# Exploring a nanobody's interface with a putative pre-16S rRNA nuclease

The target is a putative pre-16S rRNA nuclease from the Parcubacteria group: MRYLGIDYGAKRIGVALSDQGGRIAFPKKVISNKGRKTLHSVAMFCDKEKVNAIVLGQSLDYKGKANPIQVAIANWKSKIENLTGLPVHYQSEILTSALAKRSTAKANIDSSAAALILQAYLDKL

The starting binder is a 115-residue nanobody: QVQLVESGGGLVQAGGSLRLSCAASGFTDLDYSMAWYRQAPGKEREWVAAIIGSADYKKYADSVKGRFTISRDNAKNTVYLQMNSLKPEDTAVYYCYVDYYDEYWGQGTQVTVSA

Computed backbone of the complex, before any changes:
Amino acid sequence: MRYLGIDYGAKRIGVALSDQGGRIAFPKKVISNKGRKTLHSVAMFCDKEKVNAIVLGQSLDYKGKANPIQVAIANWKSKIENLTGLPVHYQSEILTSALAKRSTAKANIDSSAAALILQAYLDKL
Amino acid sequence: QVQLVESGGGLVQAGGSLRLSCAASGFTDLDYSMAWYRQAPGKEREWVAAIIGSADYKKYADSVKGRFTISRDNAKNTVYLQMNSLKPEDTAVYYCYVDYYDEYWGQGTQVTVSA
């Protein structure tokens, strides 16, 4: 079962993929967020890479309350689910963000964050 | 205001064909994606096929590959689902879904396939 990890941002979207066994997450790319065009590109990427499920970072503050971008994340989740028919699972970014800050080199931060989000989800399976 | 109207449903014998239409109104451009869903009584809604973006990237559920064809007529703002070799298990209400600025769902059209 192959997973796609998504770190959604207003300007950029970080993308990660798992191996076919759904055990190890790898950073893949960062895409400029151009609204519907980027949504469609991710949908096509899911098909080309034979993705079976999507893990989407959930943006909550350190008190567990939804950050303002969470509205956009929820809208994006609904659209990608309905367009692709793939299940989408949330993974909280609070713990993942803390871990990313402690271990991240500056290069490829968004795709590394997507990989950390995805890996955190896979470790709980 | 975007509105979607499905049509083309009906009663057909197994092995027969139907062509569903999803006519859209209220669009101001052609950069949208569409998917067909179906729902049998007592079952969850099932994704069937999609046509993605202006390049018409097409994907099908395994259960319909080789039997169903999705297509688009941009002049009419209409997406079609050609359904061939129909089986009783294809019996469902078929809904069109559109991703255009917002998400939109049609009202559904009944397809009944008799043995």

The site is mostly helical. One stretch of the target presents Arg36, His40, Met44 and Asp47, and another presents Ser78, Lys79, Asn82 and Leu83. Numbering runs sequentially along each chain, without an antibody scheme. All structures and binding outcomes here are computer predictions, not measurements.

## Phenylalanine in place of Asp99

The binder's Asp99, in CDR3, hydrogen-bonds to target His40 and forms a salt bridge with Lys79. With phenylalanine here, is the binder predicted to become less sticky?

Yes, far less. No reliable pose emerges, perhaps because a bulky, uncharged ring can replace neither polar link.

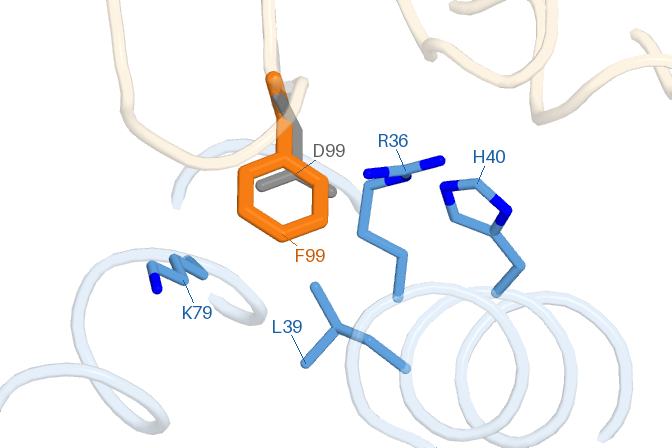
Phenylalanine in place of Asp99 near target Arg36, His40 and Lys79, with the old side chain gray, the new one orange and target residues blue. Dashes in these pictures mark polar contacts in a single prediction; the text follows the consensus of the predictions, so the two can differ.

## Arginine in place of Gly53

The binder's Gly53, in CDR2, just grazes target His40. Would arginine make predicted binding worse or better?

Much worse, with no dependable pose. A long, positive side chain may be unwelcome near the target's Lys37 and His40.

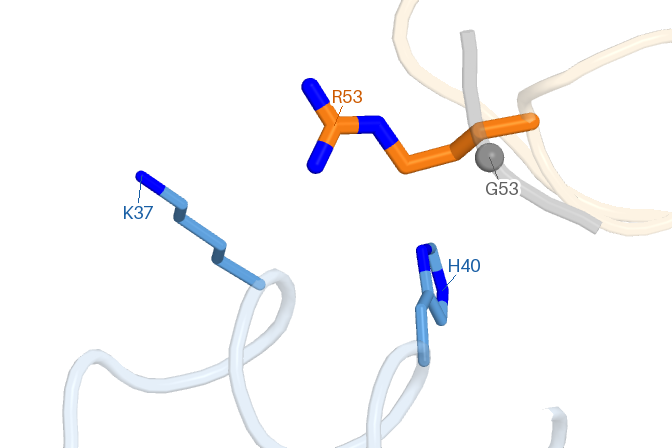
Arginine in place of Gly53, with target Lys37 and His40.

## Valine in place of Gly53

How does valine look at the same barely engaged position?

Promising: predicted binding improves, and this variant becomes the running best. Valine makes no lasting target contact, but the binder's Tyr37 and Trp47 rearrange their hydrogen bonds around target Asn82, and its Ala50 meets Leu83. The benefit seems indirect, possibly from a compact side chain settling the loop.

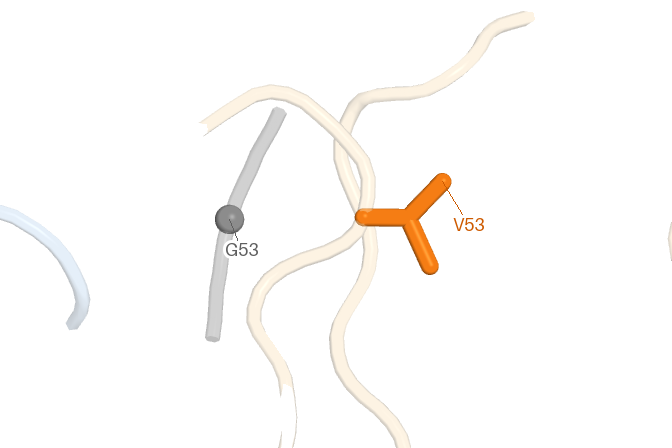
Valine in place of Gly53, with the old binder laid onto the new pose and no target residue close enough to draw.

## Asparagine in place of Asp99, aspartate in place of Tyr101

The binder's Asp99 pairs with target Lys79, while its Tyr101 rests against Arg36. Do these mutations render the modelled binder less effective?

Yes, far less, and its pose becomes uncertain. Losing the charge at 99 would fit the phenylalanine result, though this variant cannot separate the two mutations.

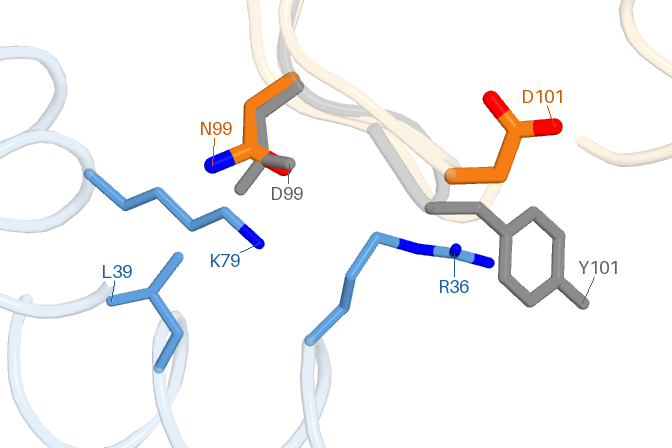
Asparagine in place of Asp99 and aspartate in place of Tyr101, with target Arg36, Leu39 and Lys79.

## Glutamine in place of Glu103

The binder's Glu103, in CDR3, hydrogen-bonds to target Ser78 and Asn82 and lies against Lys79. What is the verdict on glutamine?

Beneficial in the prediction, so it joins Val53 in the running best. Glutamine keeps those contacts and adds a hydrogen bond to target Asn75. A neutral side chain may be easier to tuck into this spot than a charged one.

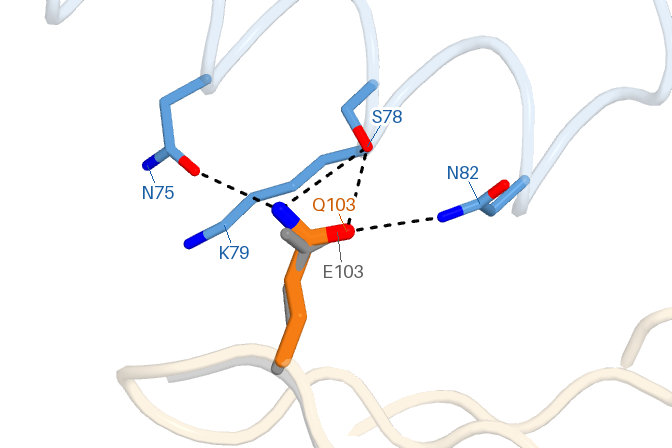
Glutamine in place of Glu103, with target Asn75, Ser78, Lys79 and Asn82.

## Phenylalanine in place of Ile52, leucine in place of Tyr57

In CDR2, Ile52 touches target His40 and Leu83. The binder's Tyr57 covers Ala43, Met44 and Leu83, hydrogen-bonding to the last one's backbone. Would this pair hurt the binder's grip?

Yes, the predicted grip weakens greatly. The new Phe52 trades target His40 for Ala43 and Met44, Leu57 loses Leu83, and the framework's hydrogen bonds to Asn82 disappear. Either mutation could be responsible.

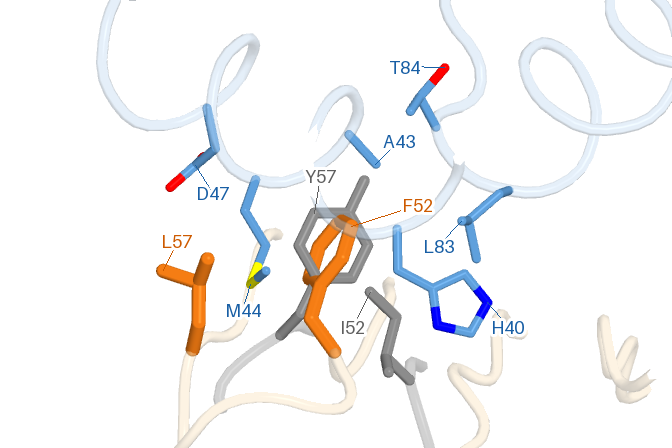
Phenylalanine in place of Ile52 and leucine in place of Tyr57, with target His40, Met44, Asp47 and Leu83.

## Methionine in place of Ser33

The binder's Ser33, in CDR1, only brushes target His40 and Leu83. Does methionine make the binder less sticky?

Yes, the prediction is weaker. Methionine settles against target Leu83, but the binder's Gln103 loses Asn75 and Lys79, suggesting that extra bulk nudges the whole interface.

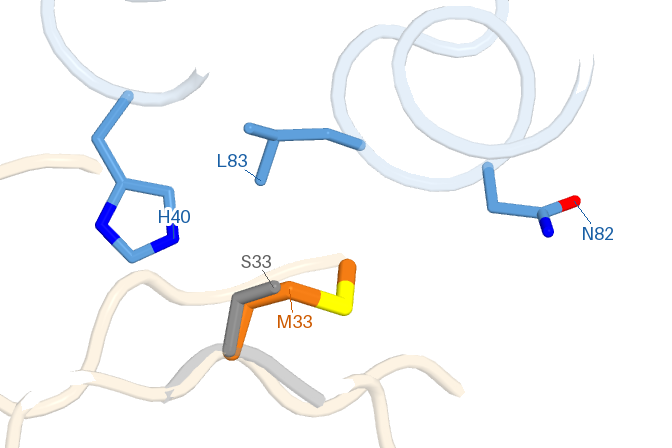
Methionine in place of Ser33, with target His40, Asn82 and Leu83.

## Valine in place of Gln103

The binder's Gln103 hydrogen-bonds to target Asn75, Ser78 and Asn82. Would valine be worse or better?

Neither: predicted binding is about the same, and glutamine stays. Valine merely skims target Lys79, so those hydrogen bonds look dispensable. Glutamine's earlier gain may owe more to removing the charge.

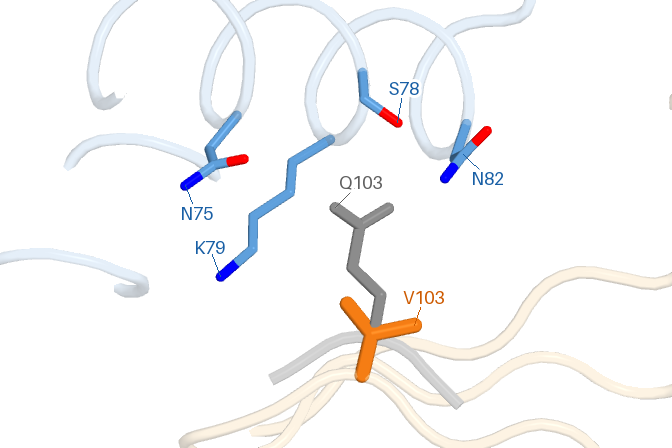
Valine in place of Gln103, with target Asn75, Ser78, Lys79 and Asn82.

## Tryptophan in place of Ile52

The binder's Ile52 sits against target His40 and Leu83. How does tryptophan look for binding?

Very poor: predicted binding deteriorates sharply, with no trustworthy pose. The double ring is probably too large for the space.

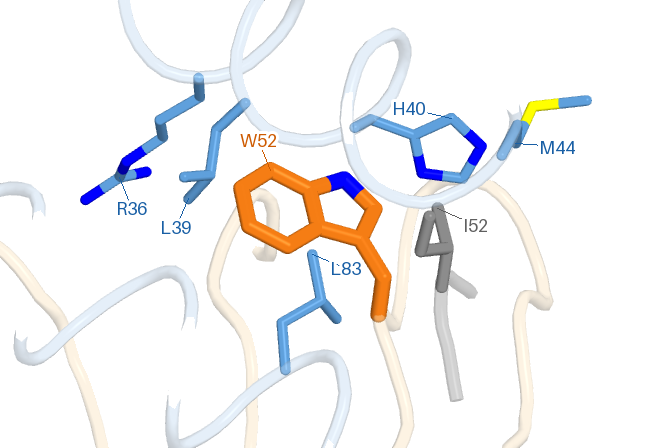
Tryptophan in place of Ile52, with target His40, Met44 and Leu83.

## Leucine in place of Ile51, threonine in place of Ile52

The binder's Ile51 hardly reaches target Leu83, while Ile52 contacts both Leu83 and His40. Is this variant less effective?

Yes, it is predicted to be. Both positions keep their partners, and the binder's Lys59 even gains a hydrogen bond to target Thr84. The contacts don't explain the decline.

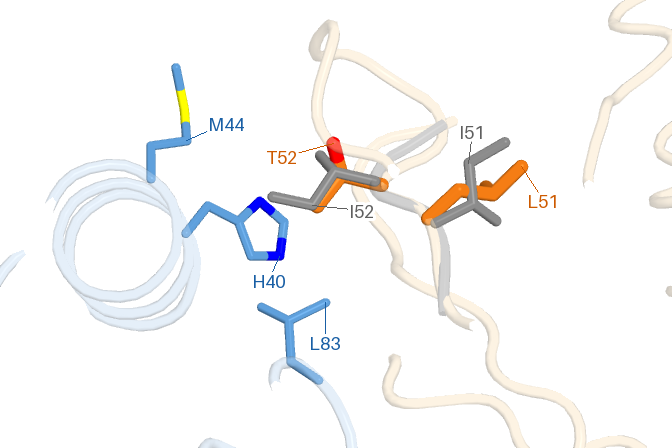
Leucine in place of Ile51 and threonine in place of Ile52, with target His40, Met44 and Leu83.

## Leucine in place of Tyr57

The binder's Tyr57 spans target Ala43, Met44 and Leu83. What is the verdict on leucine alone?

Strongly detrimental in the model, which finds no convincing pose. Leucine lacks both the broad ring and the hydrogen-bond donor, and either could matter.

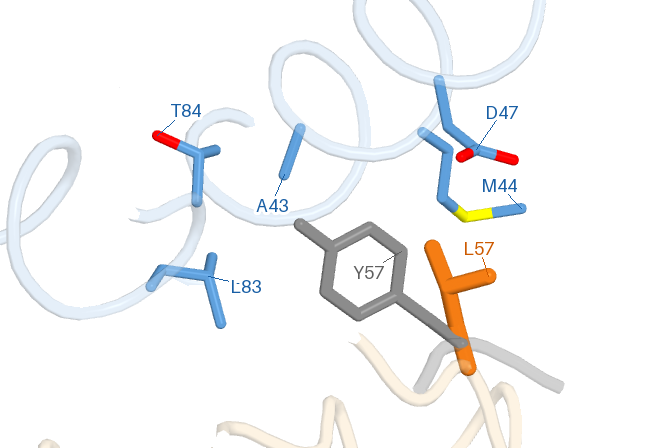
Leucine in place of Tyr57, with target Ala43, Met44, Asp47 and Leu83.

## Arginine in place of Ala55, phenylalanine in place of Tyr57

The binder's Ala55 lightly touches target Met44, and Tyr57 hydrogen-bonds to the backbone of Leu83. Would these mutations hurt the grip?

Yes, binding is expected to weaken. Both new side chains lean on target Met44, and Phe57 reaches Asp47 but loses Leu83. The missing hydroxyl is a plausible cause, though arginine may contribute.

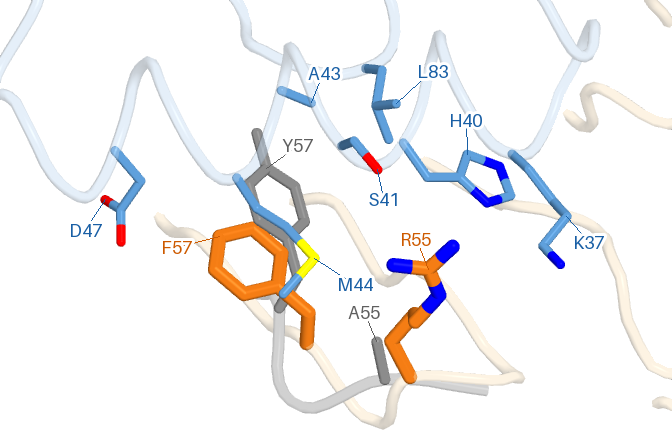
Arginine in place of Ala55 and phenylalanine in place of Tyr57, with target Met44, Asp47 and Leu83.

## Tyrosine in place of Asp31, glutamate in place of Gln103

The binder's Asp31, in CDR1, holds target Arg36 by a salt bridge and a backbone hydrogen bond. Its Gln103 bonds to Asn75, Ser78 and Asn82. Does this variant become less sticky?

Yes, far less in the prediction. Tyr31 keeps only the backbone bond, although the binder's Asp29 picks up a bridge to Arg36, and Glu103 loses target Asn75. Restoring glutamate undoes an earlier gain, but tyrosine's share is unknown.

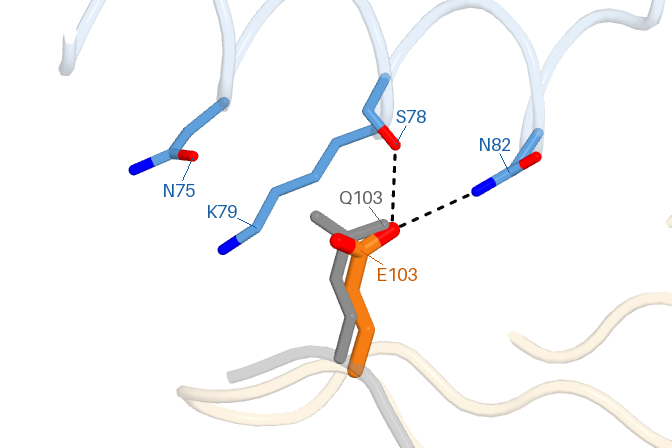
Glutamate in place of Gln103, with target Asn75, Ser78, Lys79 and Asn82.

## Leucine in place of Asp31, arginine in place of Tyr97

The binder's Asp31 pairs with target Arg36, and its Tyr97 packs against and hydrogen-bonds to Asn82. Would this combination be worse or better?

Neither, by prediction, and it is not kept. Leu31 lies along target Arg36, Lys37 and His40, while Arg97 hydrogen-bonds to Ser78. The binder's Asp29 bridges to Arg36, and its Asp99 swaps the Lys79 salt bridge for a hydrogen bond to Asn82. Gains and losses may cancel.

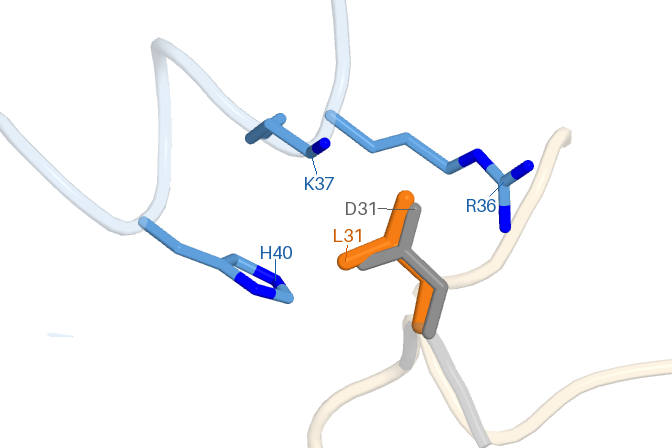
Leucine in place of Asp31, with target Arg36, Lys37 and His40.

## Tryptophan in place of Tyr57, aspartate in place of Tyr101

The binder's Tyr57 covers target Ala43, Met44 and Leu83, and its Tyr101 contacts Arg36. How does this pair look?

Promising: modelled binding improves, and both mutations enter the running best. Trp57 packs against target Met44, Asp47 and Leu83 and hydrogen-bonds to Asp47. Asp101 scarcely meets target Arg36, but the binder's Tyr100 gains a backbone hydrogen bond to it. A broad ring with a donor seems to suit 57, though neither mutation can claim the credit alone.

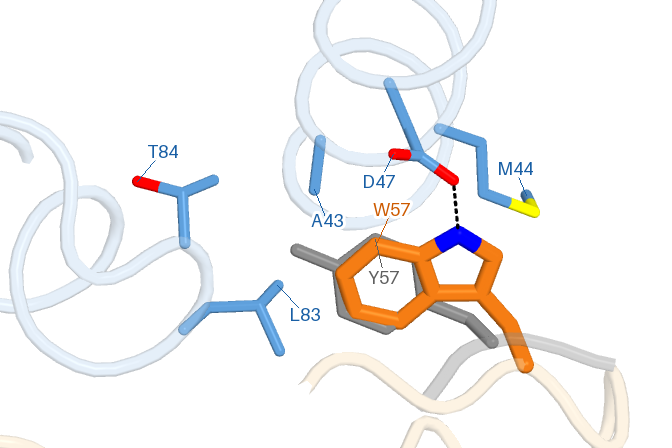
Tryptophan in place of Tyr57, with target Ala43, Met44, Asp47 and Leu83.

## Aspartate in place of Leu30

The binder's Leu30, in CDR1, has no consistent contact with the target. Does aspartate render the binder less effective?

No, it is predicted to be about equally effective, and leucine stays. Aspartate finds no partner either, which likely explains the indifference.

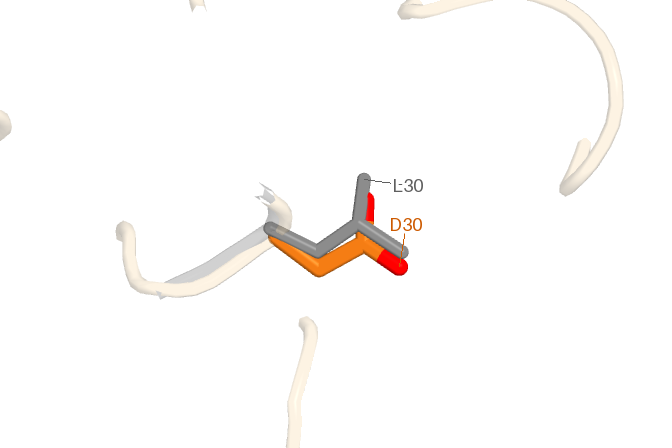
Aspartate in place of Leu30, with no target residue close enough to draw.

## Lysine in place of Ile52

The binder's Ile52 now touches target His40, Met44 and Leu83. What is the verdict on lysine?

Severely detrimental in the prediction, leaving no credible pose. Burying a charge in this largely nonpolar patch is probably costly.

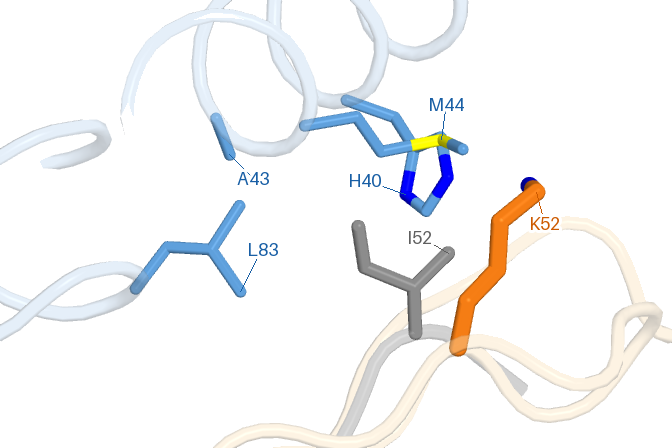
Lysine in place of Ile52, with target His40, Ala43, Met44 and Leu83.

## Serine in place of Asp31, tryptophan in place of Tyr100

The binder's Asp31 and Tyr100 both hold target Arg36, the former with a salt bridge. Would these mutations hurt the grip?

Yes, predicted binding weakens. Both new residues still hydrogen-bond to Arg36, but the bridge goes, along with the framework's hydrogen bonds to target Asn82. Either loss could matter, and neither mutation is isolated.

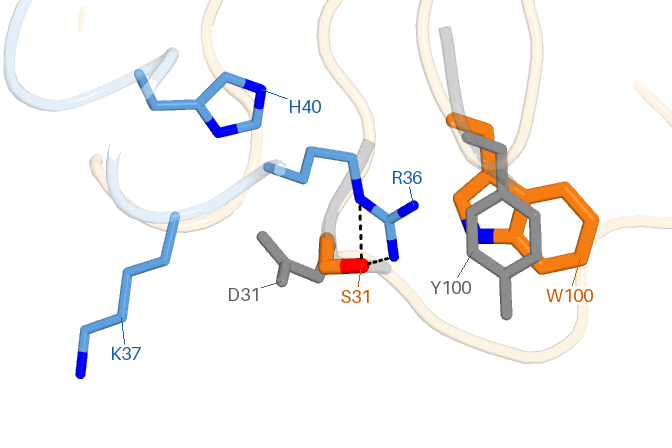
Serine in place of Asp31 and tryptophan in place of Tyr100, with target Arg36, Lys37 and His40.

## The best design and what this target wants

The overall best carries Val53, Trp57, Asp101 and Gln103: QVQLVESGGGLVQAGGSLRLSCAASGFTDLDYSMAWYRQAPGKEREWVAAIIVSADWKKYADSVKGRFTISRDNAKNTVYLQMNSLKPEDTAVYYCYVDYDDQYWGQGTQVTVSA

It is predicted to bind far better than the start, with a confidently modelled interface.

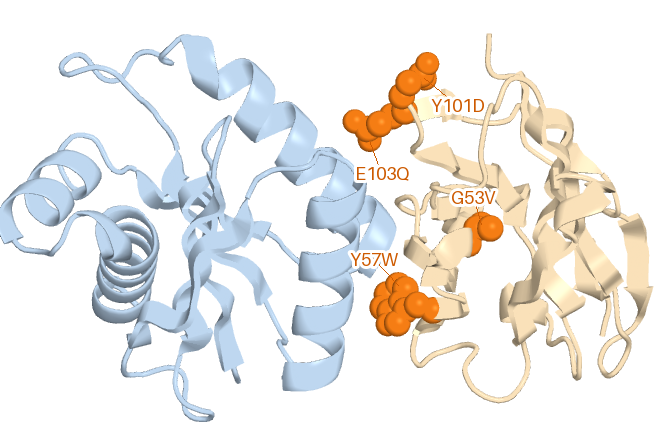
The whole final complex, with the target pale blue, the binder pale orange and side chains that differ from the start as orange spheres.

The predictions favor covering the target's Met44 and Leu83 with a medium-sized nonpolar side chain at binder position 52 and a hydrogen-bonding aromatic at 57. Every variant replacing Ile52 fares worse, as does every one with leucine or phenylalanine at 57.

They also favor keeping the binder's Asp99 near target Lys79 and an acid, such as Asp31, near Arg36, although individual salt bridges can be traded for other contacts. Target Asn82 is held by the binder's Tyr37, Trp47 and Tyr97, and position 103 does best uncharged.

Finally, the predictions favor a small residue at binder position 33 and compact valine at 53. The things to avoid are methionine at 33, arginine at 53, bulk or positive charge at 52, and loss of the acid at 99.